# Minibinder variants against a Chloroflexota response regulator

The target was a response regulator from Chloroflexota.

Target sequence: MSKIMIVDDDHTTVSLLQTLLELDGYDVIVVAKGTEVVNTAEQRTPDAILMDYHLADTDGVTVLKALRAHPTIAHTPVIITSGMDVSDEVMAAGADAFLVKPFEPGELPELFRQYIGE

Starting binder sequence: SLNGEIDETLEAVKASKGGSKDQKRDLVYELLRIYWRLDYGAPPELHEENKRKGGRELRRLYRRIIRAINQ

Predicted starting complex, target first:
């Protein structure tokens, strides 16, 4: 069963996204603090990461750069989400995809199929 | 509160024994759309109007969920 890590400090968003992903058959790992992402990804080995650009303790680009510098998880697919269009910045930092909020929730299954496979 | 109403509705959807996975997915998608519209909507001076609009949509969706589940 494919594992998706959600990185977002908004409890309501996490609850909604987790429910959607679990209905589609994914296991979900939730991380609220950006400073915990690398260690958790190292231990739990998610198949993809869906990460908010705006985190309370850091930003998503800082976290993404740390992920890309890691020797064993540097290639984990990362989708960044934000309420602002910061696509150029996040894609330049190594994101695999970017979604501006509010986006159509149906876009997520297509993206995950692309990066993880069915 | 709005977050509380969303949480209650989500728990009702999850706890329901009725409804298909597709129906539940569609309902959760709509809850997320309502919630994000309020977060990424207008400037602060329009927040009460956006909350009222979102609240009406949420209640309409909740009634549809409950009706569909209880049939």
């Amino acid at each position: 069963m494919s594992k998706i890590m959600i990185v977002d400090d908004d409890h309501t968003t996490v609850s909604l996204l987790q429910t959607l992903l679990e209905l589609d058959g994914y296991d979900v790992i939730v991380v609220a603090k950006g400073t915990e992402v690398v260690n958790t990804a190292e231990q739990r080995t998610p198949d993809a990461i869906l990460m908010d650009y705006h985190l309370a303790d850091t930003d998503g680009v800082t976290v993404l750069k740390a992920l890309r510098a890691h020797p064993t998880i540097a290639h984990t697919p990362v989708i960044i989400t934000s309420g602002m269009d910061v696509s150029d910045e996040v894609m330049a930092a190594g994101a695999d995809a970017f979604l501006v909020k509010p986006f159509e929730p149906g876009e997520l299954p297509e993206l995950f199929r692309q990066y993880i496979g069915e | 509160s709005l977050n509380g109403e969303i949480d209650e509705t989500l728990e009702a959807v999850k706890a329901s024994k009725g409804g298909s996975k597709d129906q539940k997915r569609d309902l959760v998608y709509e809850l997320l759309r309502i919630y994000w519209r309020l977060d990424y909507g207008a400037p602060p001076e329009l927040h009460e109007e956006n909350k009222r609009k979102g609240g009406r949509e949420l209640r309409r969706l909740y009634r549809r969920i409950i009706r569909a589940i209880n049939q």

All structures were computed, and every statement about binding is a prediction from a modeled interface rather than a measurement.

## 1. K14->R/R25->L

In the starting binder, the first baseline, K14 on helix 1 rested against target T19, and R25 on helix 2 formed a salt bridge with target D24. Mutating both was expected to leave affinity about the same, so the baseline stayed.

R14 hydrogen-bonded to target T19 and the backbone of S15, while L25 and binder K24 met target L23. The salt bridge disappeared, and binder W36 lost its hold on target T13. Gains and losses may have canceled.

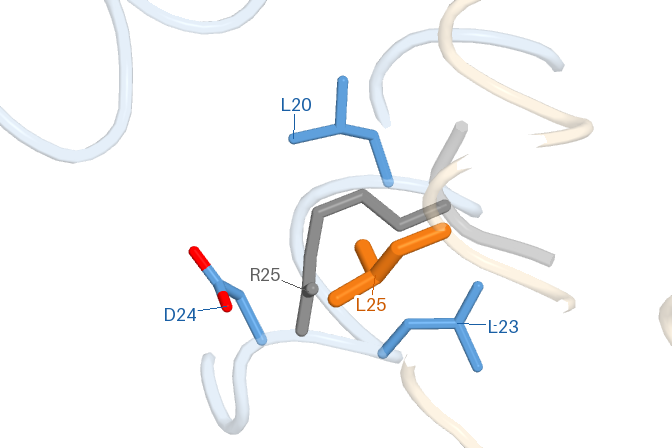
R25->L beside target L20, L23 and D24, with the old side chain in gray, the new one in orange and target residues in blue. These views use one predicted model apiece and draw its polar contacts as dashes; only those that persist from model to model count as bonds in the text.

## 2. D22->E

Binder D22, on helix 2, had no lasting contact with the target. Lengthening it to glutamate made no appreciable difference to predicted affinity, and the mutation was dropped.

E22 also stayed off the target, although binder K24 reached target L23 and binder Y29 shifted its contacts around target P105. Keeping the same charge outside the interface probably altered little that mattered.

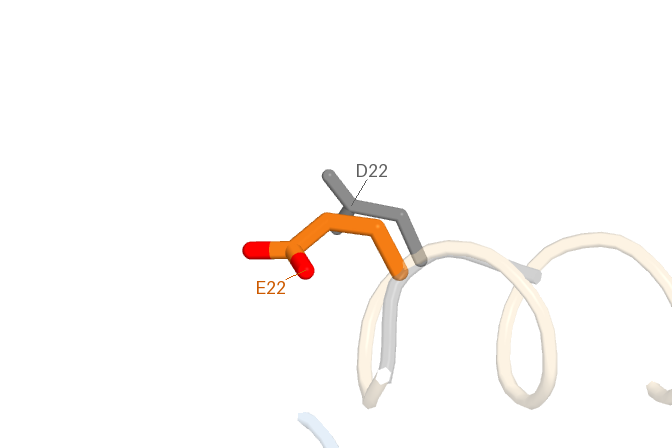
D22->E, with no target residue near enough to show.

## 3. L31->Y

This variant put tyrosine in place of helix 2 residue L31, which lay against target L16. It was expected to reduce affinity, and leucine was retained.

Y31 still touched target L16, but binder V28 no longer did. A larger ring with a polar hydroxyl may have fitted poorly among the aliphatic side chains gathered there.

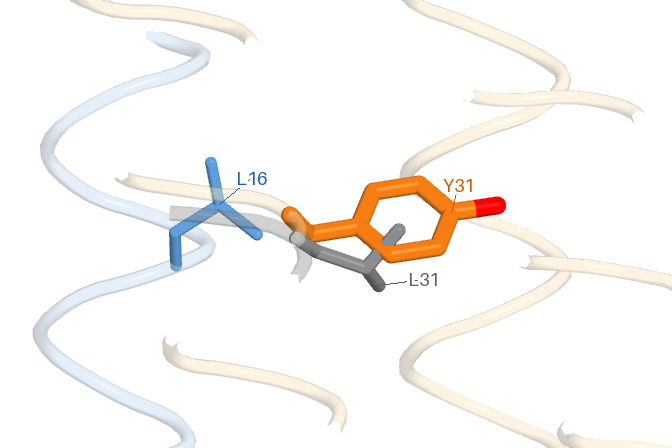
L31->Y next to target L16.

## 4. D7->T

D7, on binder helix 1, only grazed target H11 and T12. With threonine there, predicted affinity was essentially unchanged, and the baseline stood.

T7 made no persistent contact. Binder N3 and I6 let go of target T12, while binder R25 reached target L20 and binder Y29 traded target G106 for E104. The helix 1 contacts with T12 may have been minor, or their loss offset.

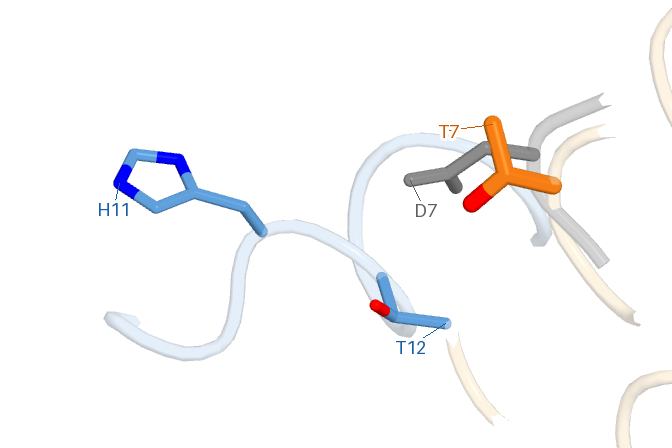
D7->T near target H11 and T12.

## 5. Y40->W

Tryptophan replaced Y40 on helix 2, which touched target loop residues G83, K101 and P102 and hydrogen-bonded to K101. Affinity was expected to hold level, so tyrosine stayed.

W40 kept only the contact with target G83, and binder Y29 drew away from target G106. The tyrosine's interactions with K101 and P102 therefore seemed dispensable, at least with another aromatic ring in its place.

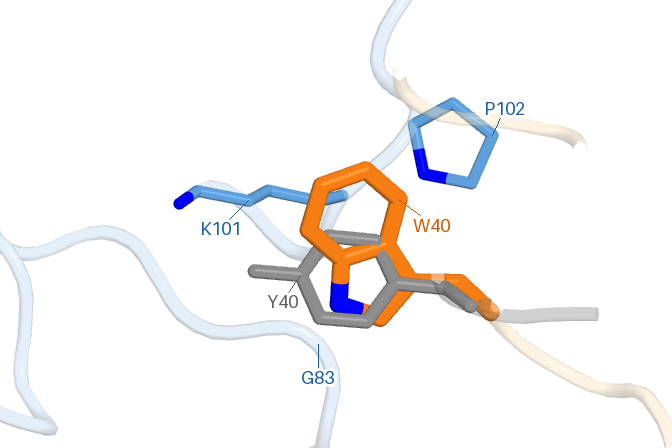
Y40->W among target G83, K101 and P102.

## 6. Y29->K/W36->Q

Two aromatic residues of helix 2 were mutated together. Y29 had lain against target L20, P105 and G106, and W36 against target T13, K101, P102 and F103, with a hydrogen bond to T13. The pair was expected to enhance affinity, and this variant became the baseline.

K29 retained target L20 and P105. Q36 touched target P102 and F103 and hydrogen-bonded to the F103 backbone. Binder R25 also gained a hydrogen bond to the backbone of target L23, and binder Y35 reached target T13. A slim amide may suit the loop's backbone better than an indole, and lysine may complement the acidic target, but neither mutation was tested alone.

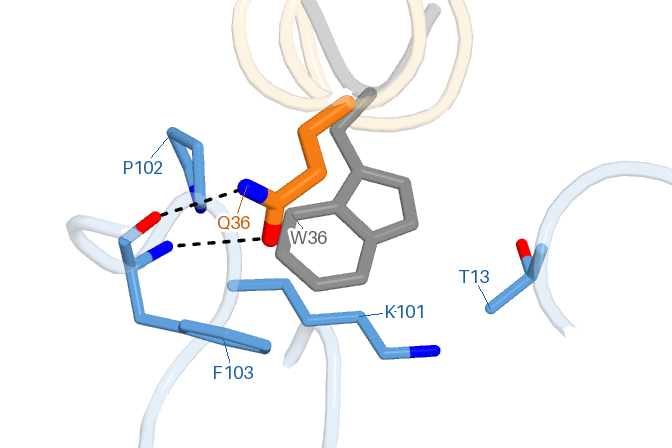
W36->Q with target T13, K101, P102 and F103.

## 7. L32->G/R33->G

In the middle of helix 2, L32 contacted target L16 and P105, while R33 touched P105 and formed a salt bridge with target E104. Turning both into glycine was expected to reduce affinity, and the variant was set aside.

The glycines scarcely reached the target. Binder N3, V28 and K29 lost target T12, L16 and P105, respectively, despite new contacts at target G106 and P102. Lost hydrophobic burial, the missing charge pair and a more flexible helix could all have contributed, and the two positions' shares could not be separated.

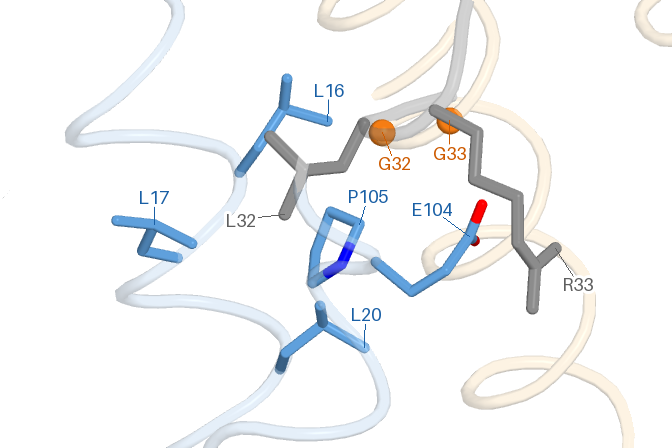
L32->G/R33->G facing target L16, L17, L20, E104 and P105.

## 8. K21->H

K21, early in binder helix 2, leaned on target L23. Histidine was predicted to bind about as well and was not carried forward.

H21 preserved the contact and added a hydrogen bond to the backbone of target L23. Such a bond at the interface rim may be worth little, because water competes for both partners.

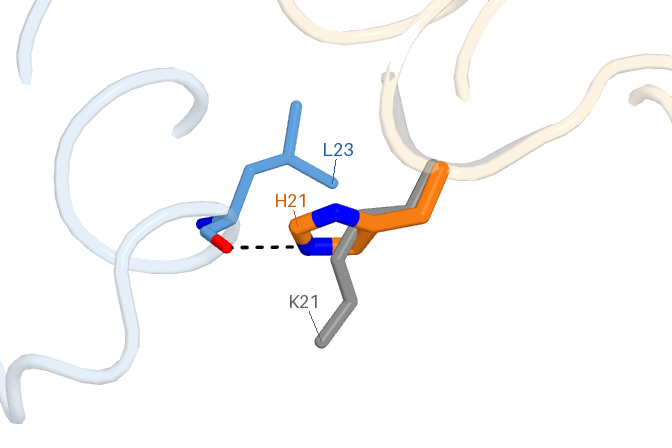
K21->H beside target L23.

## 9. R25->L

This mutation was now tested alone, on a baseline where binder R25 paired with target D24 and hydrogen-bonded to the backbone of target L23. No clear shift in affinity was expected, and arginine remained.

L25 settled against target L20 and L23, while binder V28 lost target L16. Hydrophobic contact may have made up for the polar interactions, or those interactions may have contributed little to begin with.

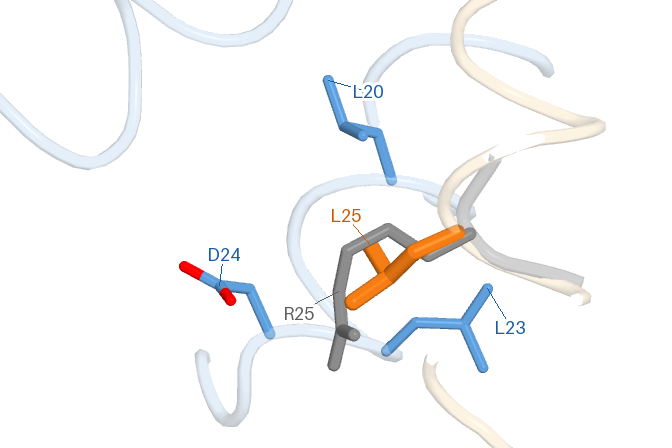
R25->L opposite target L20, L23 and D24.

## 10. G19->L

Binder G19 sat in the loop between helices 1 and 2, without a stable target contact. Leucine at this position was expected to enhance affinity, and it joined the baseline.

L19 did not engage the target either, so the contacts did not explain the result. One possibility is that replacing glycine restricted the loop and helped position the helices.

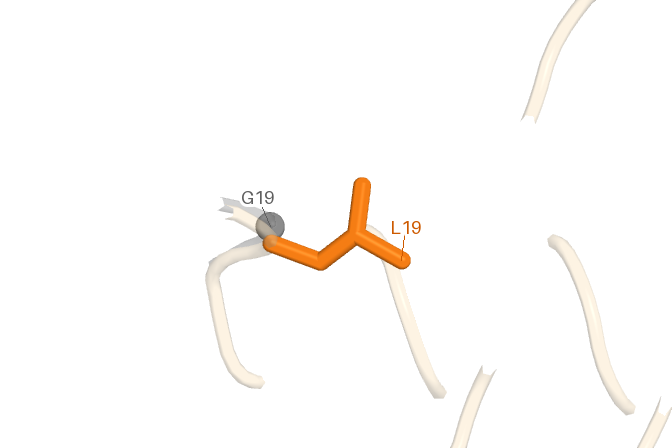
G19->L, with no target residue within drawing range.

## 11. K21->R/R25->E

Binder K21 and R25 both hydrogen-bonded to the backbone of target L23, and R25 also bridged to target D24. Placing arginine at 21 and glutamate at 25 left expected affinity roughly where it was, and neither was kept.

R21 touched target L23 without the hydrogen bond. E25 met target L20 and brought a negative charge close to target D24. Tolerance of even this reversal suggested that the salt bridge mattered little, although compensation by R21 could not be excluded.

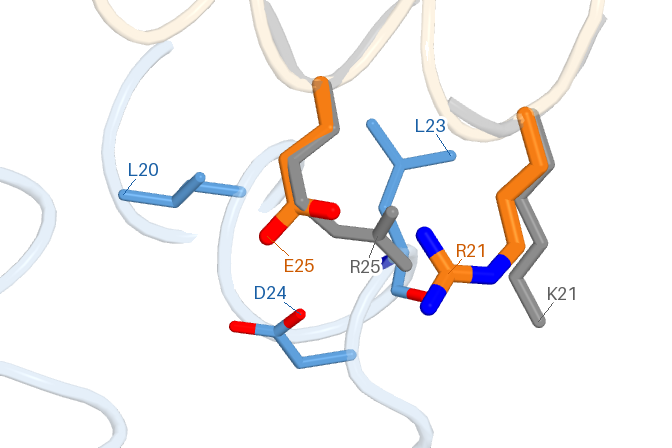
K21->R/R25->E near target L20, L23 and D24.

## 12. Y35->K

Y35 on helix 2 hydrogen-bonded to target D10 and also covered target T12, T13 and L16. Its mutation to lysine was expected to enhance affinity, giving a new baseline.

K35 formed a salt bridge with target D10 while still touching T12 and L16, and binder N3 and D7 gained contact with target T12. Lysine probably suited this spot because its methylene chain could lie along the target helix while its amine met the carboxylate.

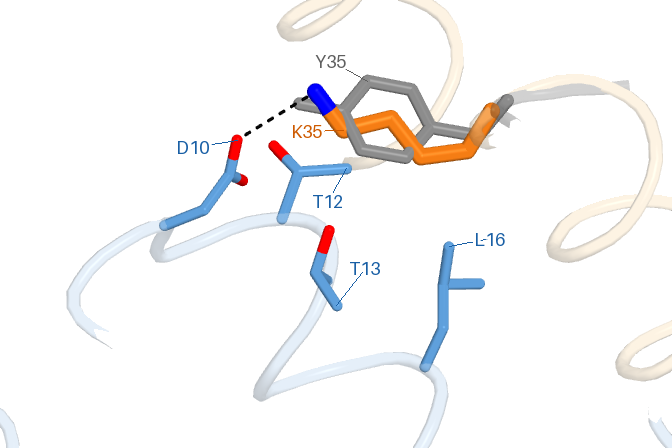
Y35->K with target D10, T12, T13 and L16.

## 13. L27->F

Phenylalanine replaced L27, a helix 2 residue with no sustained target contact. The mutation was expected to enhance affinity greatly and was adopted into the baseline.

F27 likewise stayed clear of the target, leaving the gain unexplained by direct contacts. The larger ring might have filled space within the binder and steadied helix 2.

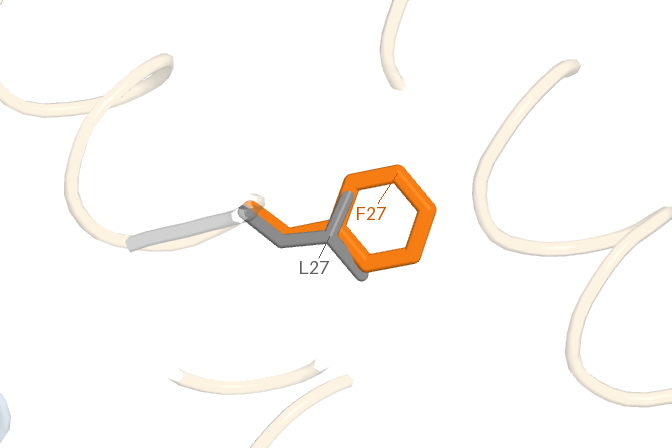
L27->F, with no target residue close enough to appear.

## 14. V28->G

Binder V28, on helix 2, nestled against target L16, T19 and L20. Removing its side chain was expected to have little effect on affinity, and the baseline kept valine.

G28 only brushed target L16 and L20, but binder L32 picked up contact with L20. That neighbor, one helical turn away, may have partly covered for the missing valine.

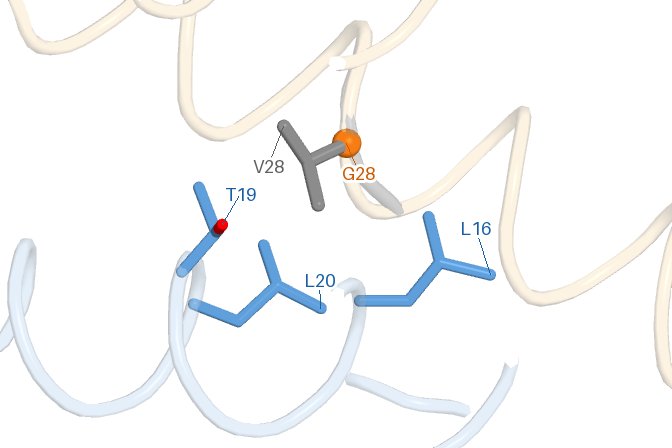
V28->G across from target L16, T19 and L20.

## 15. R25->K/Y40->F

These conservative mutations lay toward opposite ends of helix 2. R25 had engaged target D24 and the L23 backbone, and Y40 had touched target G83 and K101, hydrogen-bonding to the latter. Predicted affinity was comparable to that of the baseline, which was retained.

K25 kept the salt bridge and touched target L23, and F40 still lay against target G83 and K101. The hydrogen bonds at both positions vanished, suggesting that neither was essential.

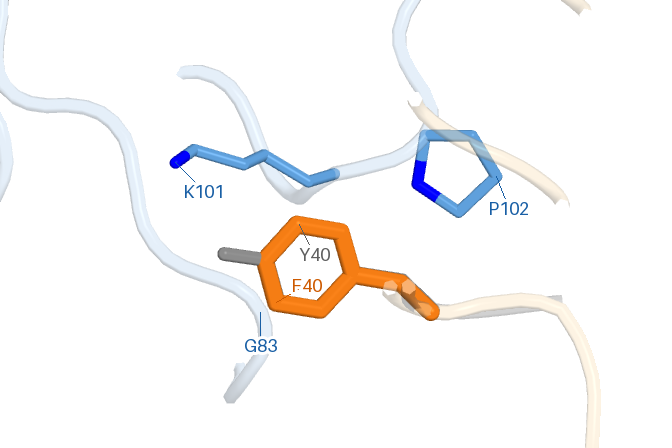
Y40->F beside target G83, K101 and P102.

## 16. K21->R/L32->I

Binder K21 touched target L23 and bonded to its backbone, while binder L32 contacted target L16 and P105. The double mutation was expected neither to enhance nor to reduce affinity noticeably, and it was not adopted.

R21 reproduced the lysine's contacts. I32 kept those of leucine and added target L20, while binder V28 lost target L16. A hydrophobic side chain of the same size apparently served this patch about equally well.

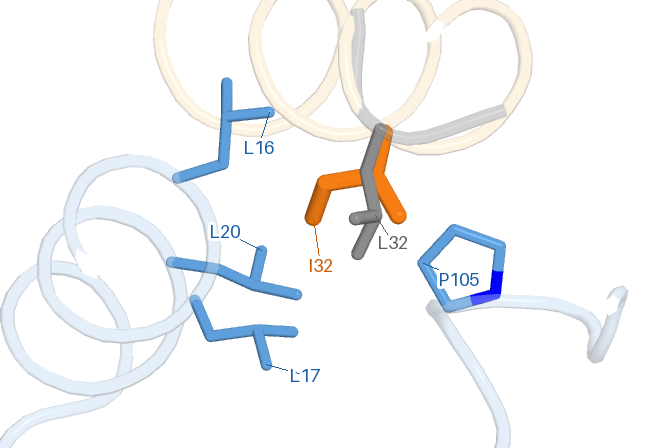
L32->I among target L16, L17, L20 and P105.

## 17. K21->M

Methionine replaced binder K21, which lay against target L23 and hydrogen-bonded to its backbone. Expected affinity stayed much the same, and so lysine remained.

M21 kept the contact but lost the bond. Together with the histidine and arginine variants, this suggested that position 21 needed neither a positive charge nor a hydrogen bond.

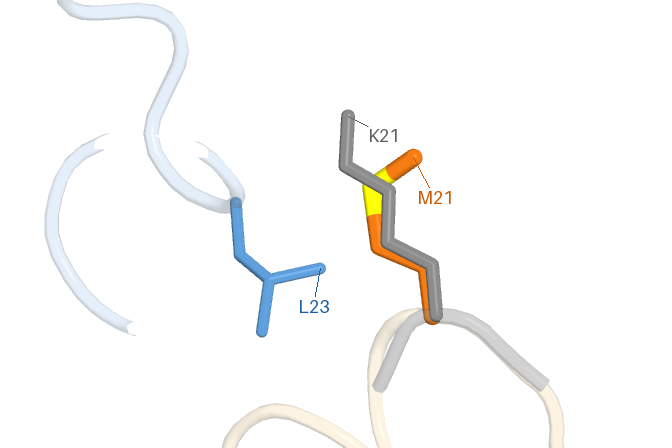
K21->M next to target L23.

## Overall design and target preferences

The best design carried G19->L/L27->F/Y29->K/Y35->K/W36->Q. These mutations were expected to enhance affinity greatly over the start, and the interface was modeled with confidence.

Final binder sequence: SLNGEIDETLEAVKASKGLSKDQKRDFVKELLRIKQRLDYGAPPELHEENKRKGGRELRRLYRRIIRAINQ

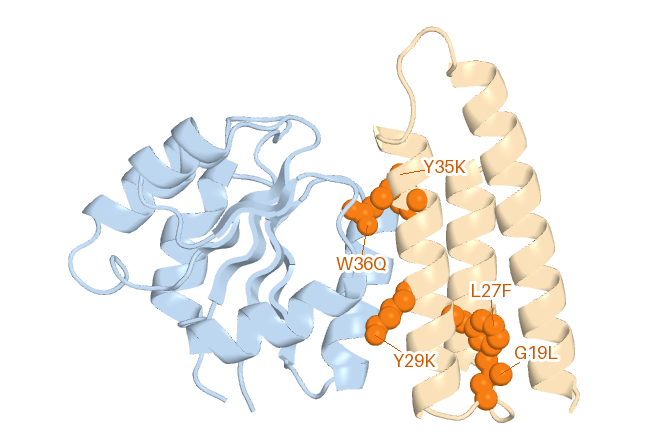
The whole final complex, with the target in pale blue, the binder in pale orange and the mutated side chains as orange spheres.

The predictions favored an aliphatic center over target L16, L20 and P105, supplied mainly by helix 2, with leucine at binder position 31 and leucine or isoleucine at 32. Binder I6 and L10 also bordered target L16 but were never varied. Around this center, the favored side chains were slender and polar: lysine at 35 to pair with target D10 and, as a jointly tested pair, lysine at 29 with glutamine at 36, the latter bonding to the target F103 backbone. Binder R33 maintained its salt bridge with target E104.

The rim appeared permissive. Binder positions 21 and 25 accepted varied chemistry, and position 40 accepted each aromatic tried. Even V28 could be removed with L32 present. Away from the interface, leucine at 19 and especially phenylalanine at 27 raised predicted affinity, possibly by supporting the binder's fold. The changes to avoid, according to the predictions, were a bulky tyrosine at 31 and stripping positions 32 and 33 to glycine together.